The target was Mediator of RNA polymerase II transcription subunit 31.

Target sequence: MELPTDDIRFQIELEFIQCLASPSYLNHLAINRYFEDPVFLNYLTYLKYWKKPEYAKYINYPHALTFLDLLDDEKFRQMIAHDSFRDMVHAQQGLHWLHFLNNRQKEGATPVDATME

Starting nanobody, numbered sequentially rather than by an antibody scheme: QVQLQESGGGLVQSGGSLRLSCAASRNIRRFLAMGWYRQAPGNQRELVASILIVGFAKYVDSVKGRFTISRDIAENTVYLQMNSLNPEDTAVYYCKGYDIYDPDGGDYWGKGTQVTVSS

Predicted structure:
């Protein structure tokens, strides 16, 4: 298990991980062809250490780790390059937030799973 | 508001080097991506190089091996080291920052700095 080697590296990686919760940022990565770089894809695999509880507790945007997993899927990486797909993913996050509020006021609703598949 | 200020441009002979700097008025750790663009007269502005907060960089093919983008978080500055310059590199160079957390839209441009490479 590889751990961050200093405080600056830890904070930079935490900021980057949290940006993965943003469909606009994922779109930026796709448009600029970062997903075509195998070194960058290996780096995304390296960042999965943030899924361990001792690291995950620092993450303020819980969808970041879900998107990190979705980035394993080549089709998702290709689709997020399209503005319409980015906008659909963004809108679905808003609906998820609305469902979360409804669940706090009503019983029984399950979280919306990823319809991006 | 974030402000970006380029410096380091000028006139240089073919084969020479220049180092451009882009100073930001706020902590560049907030910028998820930063980059350099250039525009020659009569042409569209084109990407030259970009760098992610985690250090990964991309370059247009025409500058690979000659230009290096880097950042200094402590100085809130992004650099473009330009080596082996040729007249085709003559352009106004613009710094761009992308900050996804800015409610005002995220894209920030500097005013540009002229680079002129004489034969």
């Amino acid at each position: 298990m590889e751990l961050p080697t200093d405080d600056i590296r830890f904070q930079i990686e935490l900021e980057f991980i949290q940006c993965l919760a943003s469909p606009s940022y994922l779109n930026h990565l796709a448009i600029n062809r970062y997903f075509e770089d195998p070194v960058f894809l290996n780096y995304l695999t390296y960042l999965k250490y943030w899924k361990k509880p001792e690291y995950a507790k620092y993450i303020n945007y819980p969808h970041a780790l879900t998107f990190l997993d979705l980035l394993d899927d080549e089709k998702f990486r290709q689709m997020i390059a399209h503005d319409s797909f980015r906008d659909m993913v963004h809108a679905q996050q808003g609906l998820h937030w609305l469902h979360f509020l409804n669940n706090r006021q009503k019983e029984g609703a399950t979280p919306v799973d990823a319809t991006m598949e | 508001q974030v402000q970006l200020q380029e410096s380091g441009g000028g006139l240089v002979q073919s084969g020479g080097s220049l180092r451009l700097s882009c100073a930001a008025s706020r902590n560049i750790r907030r910028f998820l991506a930063m980059g350099w663009y250039r525009q020659a007269p009569g042409n569209q502005r084109e990407l030259v190089a970009s760098i992610l907060i985690v250090g990964f960089a991309k370059y247009v093919d025409s500058v690979k091996g000659r230009f290096t983008i880097s950042r200094d978080i402590a100085e809130n500055t992004v650099y473009l080291q330009m080596n082996s310059l040729n007249p085709e590199d003559t352009a106004v160079y613009y710094c761009k920052g992308y900050d996804i957390y800015d409610p005002d839209g995220g894209d920030y441009w500097g005013k540009g700095t002229q680079v002129t490479v004489s034969s």

All structures and binding effects described here are computed predictions, and none should be taken as an experimental finding.

The first variant had proline in place of the nanobody's Val54, a CDR2 residue that packed against the target's Phe16 and Tyr43. It was predicted to associate less readily than its parent, the starting design, and no reliable complex emerged. Proline may have distorted the loop at this point.

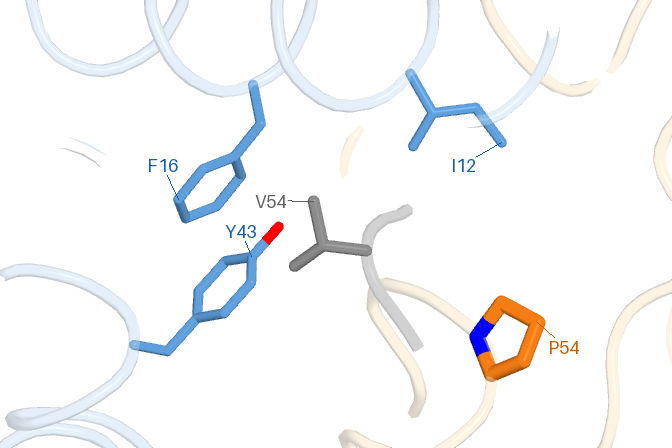
Val54 to proline, overlaid on the parent's pose near target Ile12, Phe16 and Tyr43, with the old side chain gray, the new one orange and target residues blue. In every panel, a dashed line is a polar contact in that particular model; the text goes by what most predictions agree on, which may be fewer bonds.

Isoleucine was tried in place of CDR2's Ser50, which hydrogen-bonded to the target's Tyr34. The prediction indicated little change in affinity, and the parent was kept. The nanobody docked differently, with Ile50 against the target's Ile12, so the tie said little about the original hydrogen bond's worth.

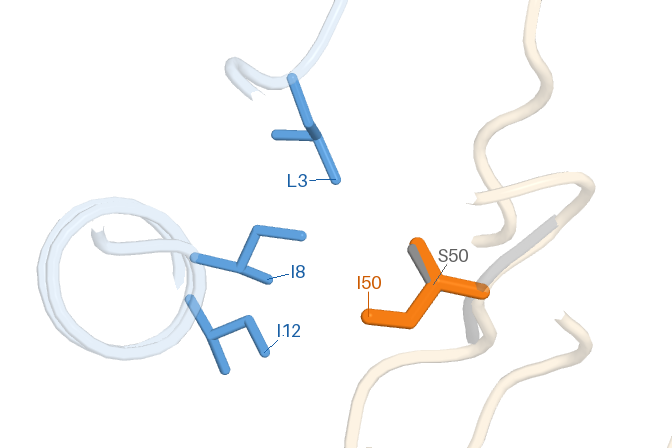
Ser50 to isoleucine, with the parent overlaid on the new pose near target Leu3, Ile8 and Ile12.

Serine went in place of Phe56, a CDR2 residue nestled among the target's Tyr34, Val39, Phe40 and Tyr43. With serine introduced, predicted affinity fell, and the pose became uncertain. A small polar group probably could not cover this largely aromatic patch.

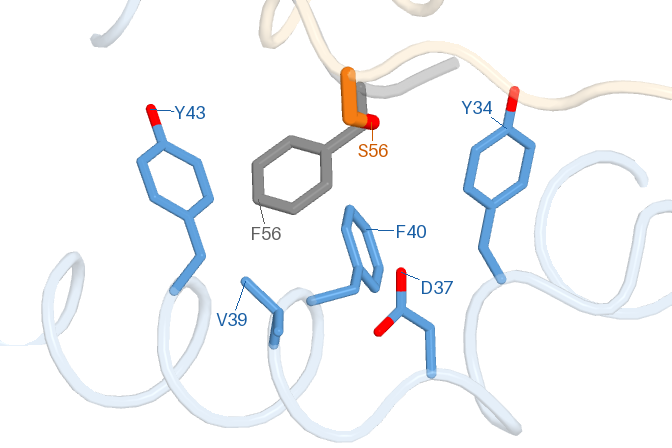
Phe56 to serine, overlaid on the parent's pose near target Tyr34, Val39, Phe40 and Tyr43.

Another variant combined isoleucine in place of Val54, against the target's Phe16 and Tyr43, with threonine in place of Ala57, which grazed the target's Tyr34. The pair was predicted to favor complex formation strongly, and this variant became the parent. Both positions kept their partners. Elsewhere, the nanobody's Met34 gained packing on the target's Tyr25 and His28, while its Leu32 lost a backbone hydrogen bond to Tyr25. Neither mutation could be credited alone.

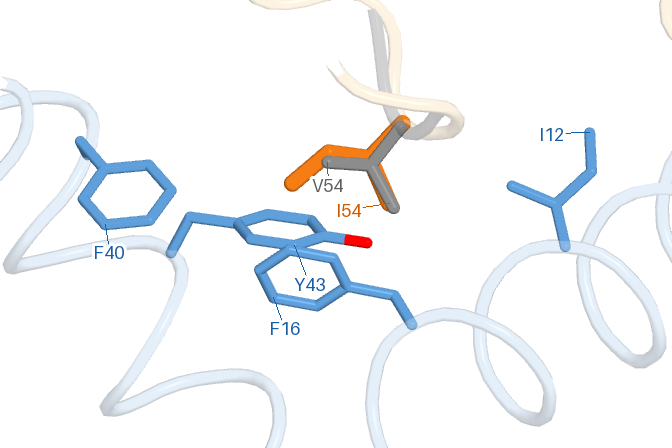
Val54 to isoleucine, near target Ile12, Phe16, Phe40 and Tyr43.

Valine in place of Ile54 was then paired with serine in place of Phe56, altering both residues that met the target's Tyr43. Under these mutations, computed affinity went down sharply, and no dependable pose was found. The earlier serine result made loss of the ring the likelier cause.

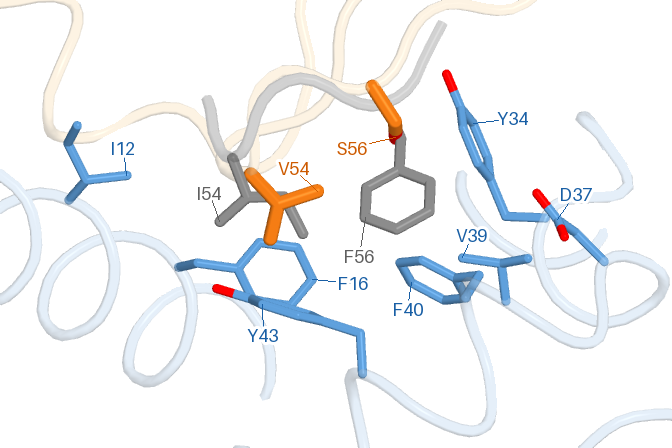
Ile54 to valine and Phe56 to serine, overlaid on the parent's pose near target Phe16, Tyr34, Phe40 and Tyr43.

Tryptophan in place of Ile54 put a larger side chain where the nanobody touched the target's Phe16 and Tyr43. Engineered into the parent, it greatly loosened modelled binding and left the complex unresolved. The indole was probably too bulky for the space.

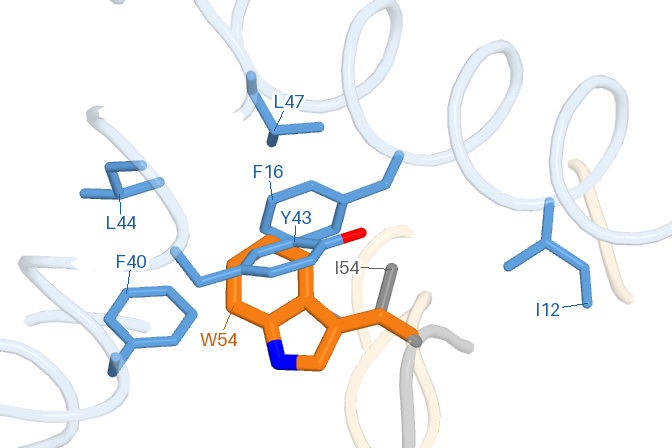
Ile54 to tryptophan, overlaid on the parent's pose near target Phe16, Phe40, Tyr43 and Leu47.

Proline was placed in CDR2 instead of Ile53, which lay against the target's Ile12, Glu15 and Phe16. This variant was predicted to associate far more readily and became the parent. Pro53 retained the Glu15 and Phe16 contacts. The nanobody's Arg29 and Arg71 gained salt bridges to the target's Glu15, and its Tyr101 a backbone hydrogen bond to the target's Tyr61, although hydrogen bonds to target Ser22 and Ser24 were lost. Proline may have held the loop in a shape that seated the whole nanobody better.

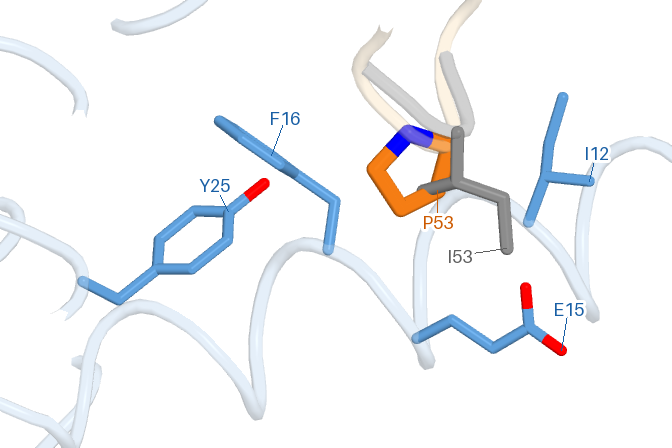
Ile53 to proline, near target Ile12, Glu15, Phe16 and Tyr25.

Threonine in place of Phe56 again changed the residue facing the target's Tyr34, Val39, Phe40 and Tyr43. The prediction flagged a large affinity loss, with no trustworthy pose. Like serine, threonine presumably offered too little nonpolar surface.

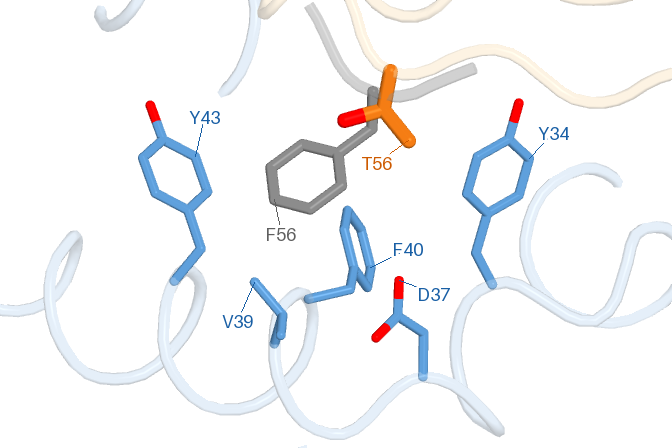
Phe56 to threonine, near target Tyr34, Val39, Phe40 and Tyr43.

Phenylalanine in place of Leu52 came together with arginine in place of Pro53. In CDR2, the leucine had contacted the target's Phe16, Leu29, Tyr34 and Phe40, and the proline its Glu15 and Phe16. With both introduced, predicted affinity fell steeply, and the docking was unreliable. Either larger side chain could have crowded the interface.

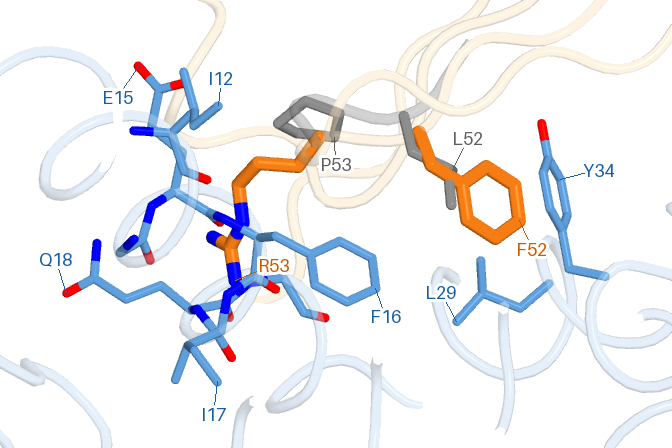
Leu52 to phenylalanine and Pro53 to arginine, overlaid on the parent's pose near target Glu15, Phe16, Leu29 and Tyr34.

In CDR3, phenylalanine went in place of Pro103, which rested on the target's Ala21, Ser22 and Tyr61 and made a backbone hydrogen bond to Ser22. The mutation was predicted to disfavor complex formation. Phe103 only brushed the target's His90, and the nanobody lost hydrogen bonds to target Tyr61 and Ser24. The compact proline had probably shaped the loop to fit this surface.

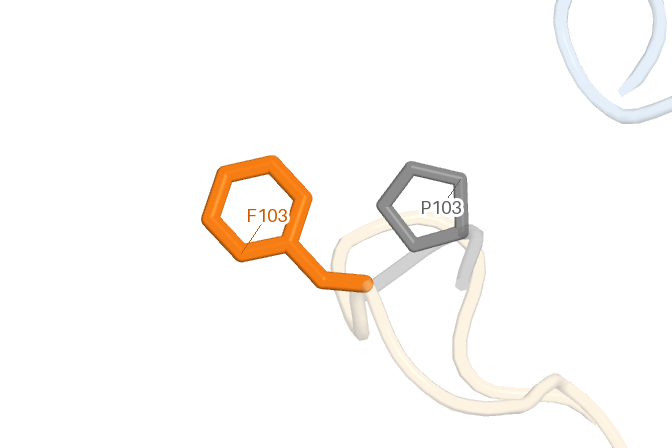
Pro103 to phenylalanine, with the parent overlaid on the new pose and no target residue close enough to draw.

Valine in place of Ile54, the neighbor of the target's Phe16 and Tyr43, was next tried alone. Under this mutation, modelled affinity held steady, and the parent stayed. Val54 kept both partners and added the target's Ile12. With Pro53 and Thr57 present, either branched side chain apparently sufficed, which cautioned against attributing the earlier paired gain to isoleucine.

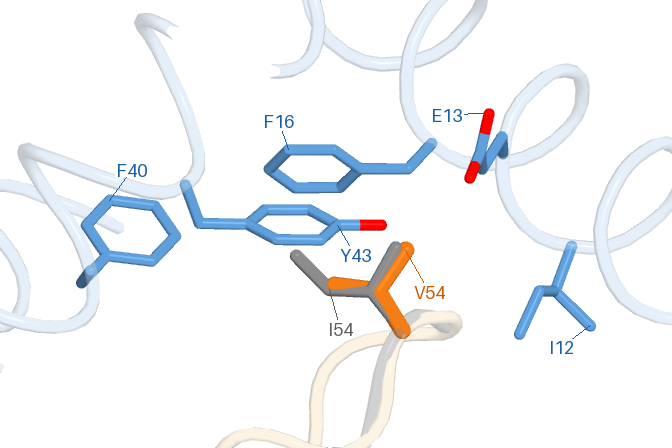
Ile54 to valine, near target Ile12, Phe16, Phe40 and Tyr43.

Tyrosine was put in place of Leu32, a CDR1 residue in slight contact with the target's Glu15 and Cys19. Built into the parent, it loosened predicted binding. Tyr32 packed on Glu15 and further contacts appeared elsewhere, so the contacts did not explain the decline.

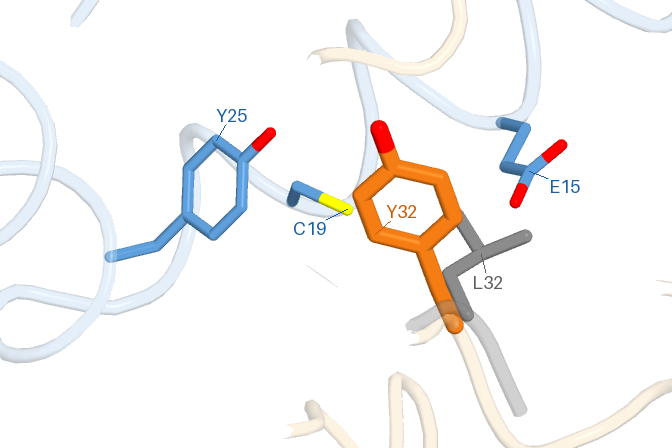
Leu32 to tyrosine, near target Glu15, Cys19 and Tyr25.

Glutamine in place of the lightly engaged Leu32 was combined with proline in place of Ser50, which by then hydrogen-bonded to the target's His28 and Tyr34. The variant was predicted to associate far less readily. The pose shifted, bringing Gln32 to the target's Tyr43 and Pro50 to its Ile8, and the nanobody's Met34 left target Tyr25 and His28. Proline lacks serine's hydroxyl and backbone NH, but its share of the loss could not be separated from glutamine's.

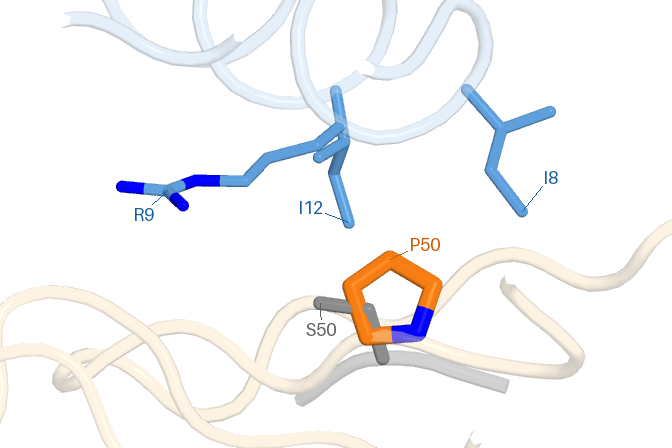
Ser50 to proline, with the parent overlaid on the new pose near target Ile8, Arg9 and Ile12.

Isoleucine went in place of CDR3's Tyr98, which packed on the target's Cys19, Ser22 and Tyr25. The prediction pointed to an affinity gain, and the variant became the parent. Ile98 kept Cys19 and Tyr25 but no longer packed on Ser22. A smaller nonpolar side chain may have fitted more comfortably, though no new contact accounted for the gain.

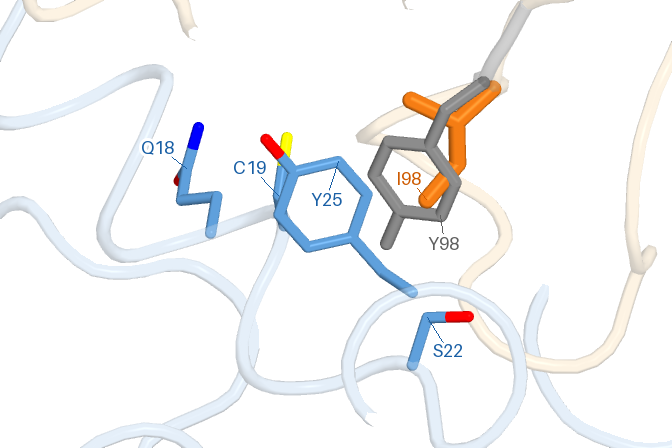
Tyr98 to isoleucine, near target Gln18, Cys19, Ser22 and Tyr25.

Alanine in place of CDR1's Met34, which leaned on the target's Tyr25 and His28, accompanied glutamine in place of CDR2's Lys58, which lay along the target's Tyr34. With these introduced, computed affinity dropped markedly, and no pose was convincing. Lost methionine packing, lost charge or both could have been responsible.

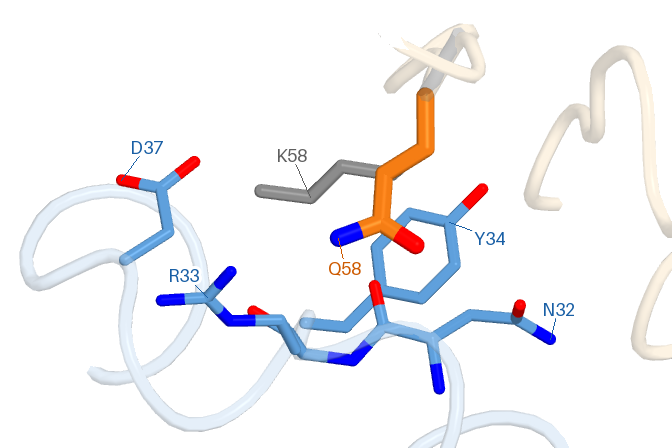
Lys58 to glutamine, overlaid on the parent's pose near target Asn32, Arg33, Tyr34 and Asp37.

Isoleucine in place of Lys58 changed that partner of the target's Tyr34 on its own. It was predicted to disfavor complex formation strongly. Ile58 still packed on Tyr34, but the nanobody lost contacts with target Ile8, Ala21 and Tyr61. Lysine's reach or its charge near the target's Asp37 may have mattered, although the parent showed no salt bridge there.

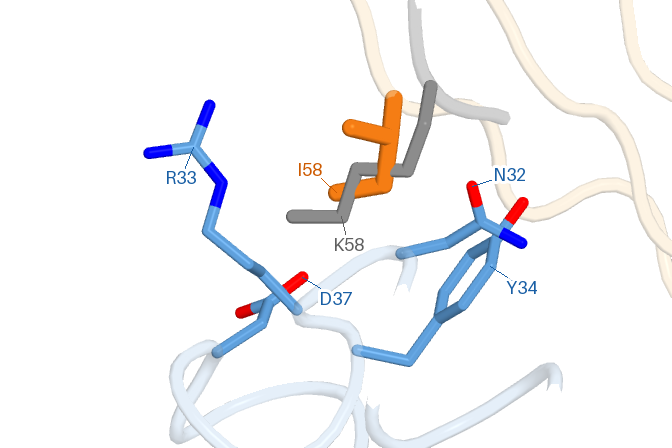
Lys58 to isoleucine, near target Asn32, Arg33, Tyr34 and Asp37.

Arginine in place of Pro53, beside the target's Glu15 and Phe16, was also tested singly. Under this mutation, predicted affinity went far down. Arg53 formed a salt bridge with Glu15, but the nanobody's Arg71 lost its own, and its Leu52 came away from Phe16. The new ion pair seemingly just displaced an existing one, at the cost of proline's constraint on the loop.

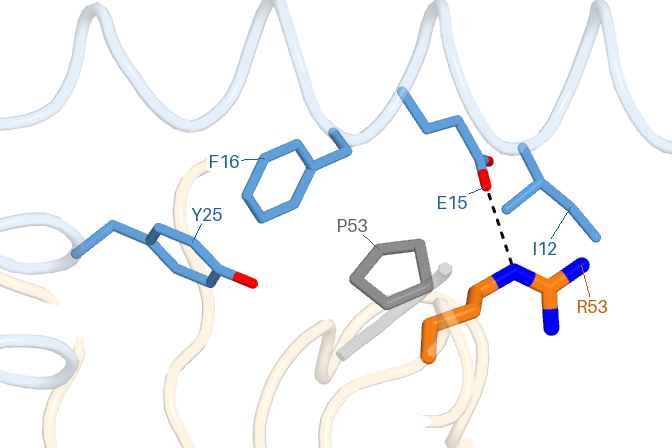
Pro53 to arginine, near target Ile12, Glu15, Phe16 and Tyr25.

Valine in place of Pro53 presented a small nonpolar group to the same target residues, Glu15 and Phe16. Engineered into the parent, it loosened modelled binding considerably. Val53 packed only on Phe16, and the nanobody's Tyr101 lost its hydrogen bond to the target's Tyr61. Since isoleucine, arginine and valine all trailed proline, backbone shape probably mattered more here than hydrophobicity or charge.

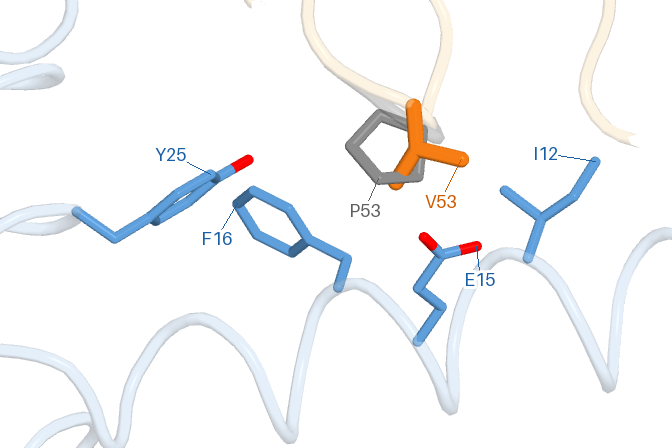
Pro53 to valine, near target Ile12, Glu15, Phe16 and Tyr25.

The best design overall carried Pro53, Ile54, Thr57 and Ile98. It had a confidently modelled interface and was predicted to bind far better than the starting nanobody.

Final sequence: QVQLQESGGGLVQSGGSLRLSCAASRNIRRFLAMGWYRQAPGNQRELVASILPIGFTKYVDSVKGRFTISRDIAENTVYLQMNSLNPEDTAVYYCKGIDIYDPDGGDYWGKGTQVTVSS

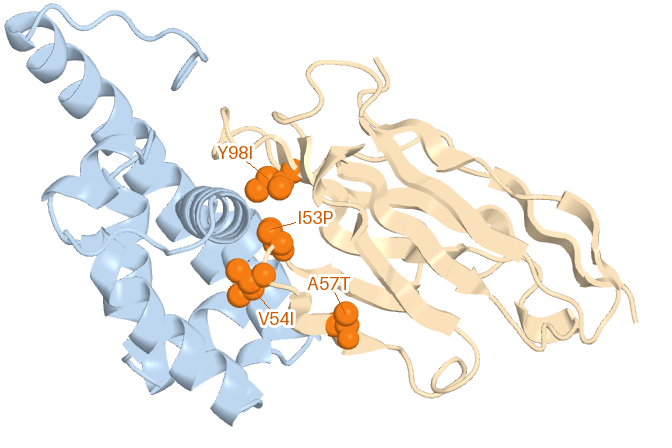
The final complex, with the target pale blue, the nanobody pale orange and side chains that differ from the start as orange spheres.

The predictions favored a nanobody whose CDR2 covered the target's aromatic patch of Phe16, Tyr34, Phe40 and Tyr43. That meant leucine at 52, proline at 53, isoleucine or valine at 54, and phenylalanine at 56, bordered by Ser50 and Lys58. Thr57 belonged to this arrangement but was never tested alone. Around that core, the favored design paired Arg29 and Arg71 with the target's Glu15, set Met34 and the aliphatic Ile98 against the target's Tyr25, and kept Pro103 beside the target's Ser22 and Tyr61.

The predictions argued against small polar residues at 56, proline or tryptophan at 54, aromatic rings at 32 or 103, isoleucine at 58, and giving up proline at 53, even in exchange for a salt bridge.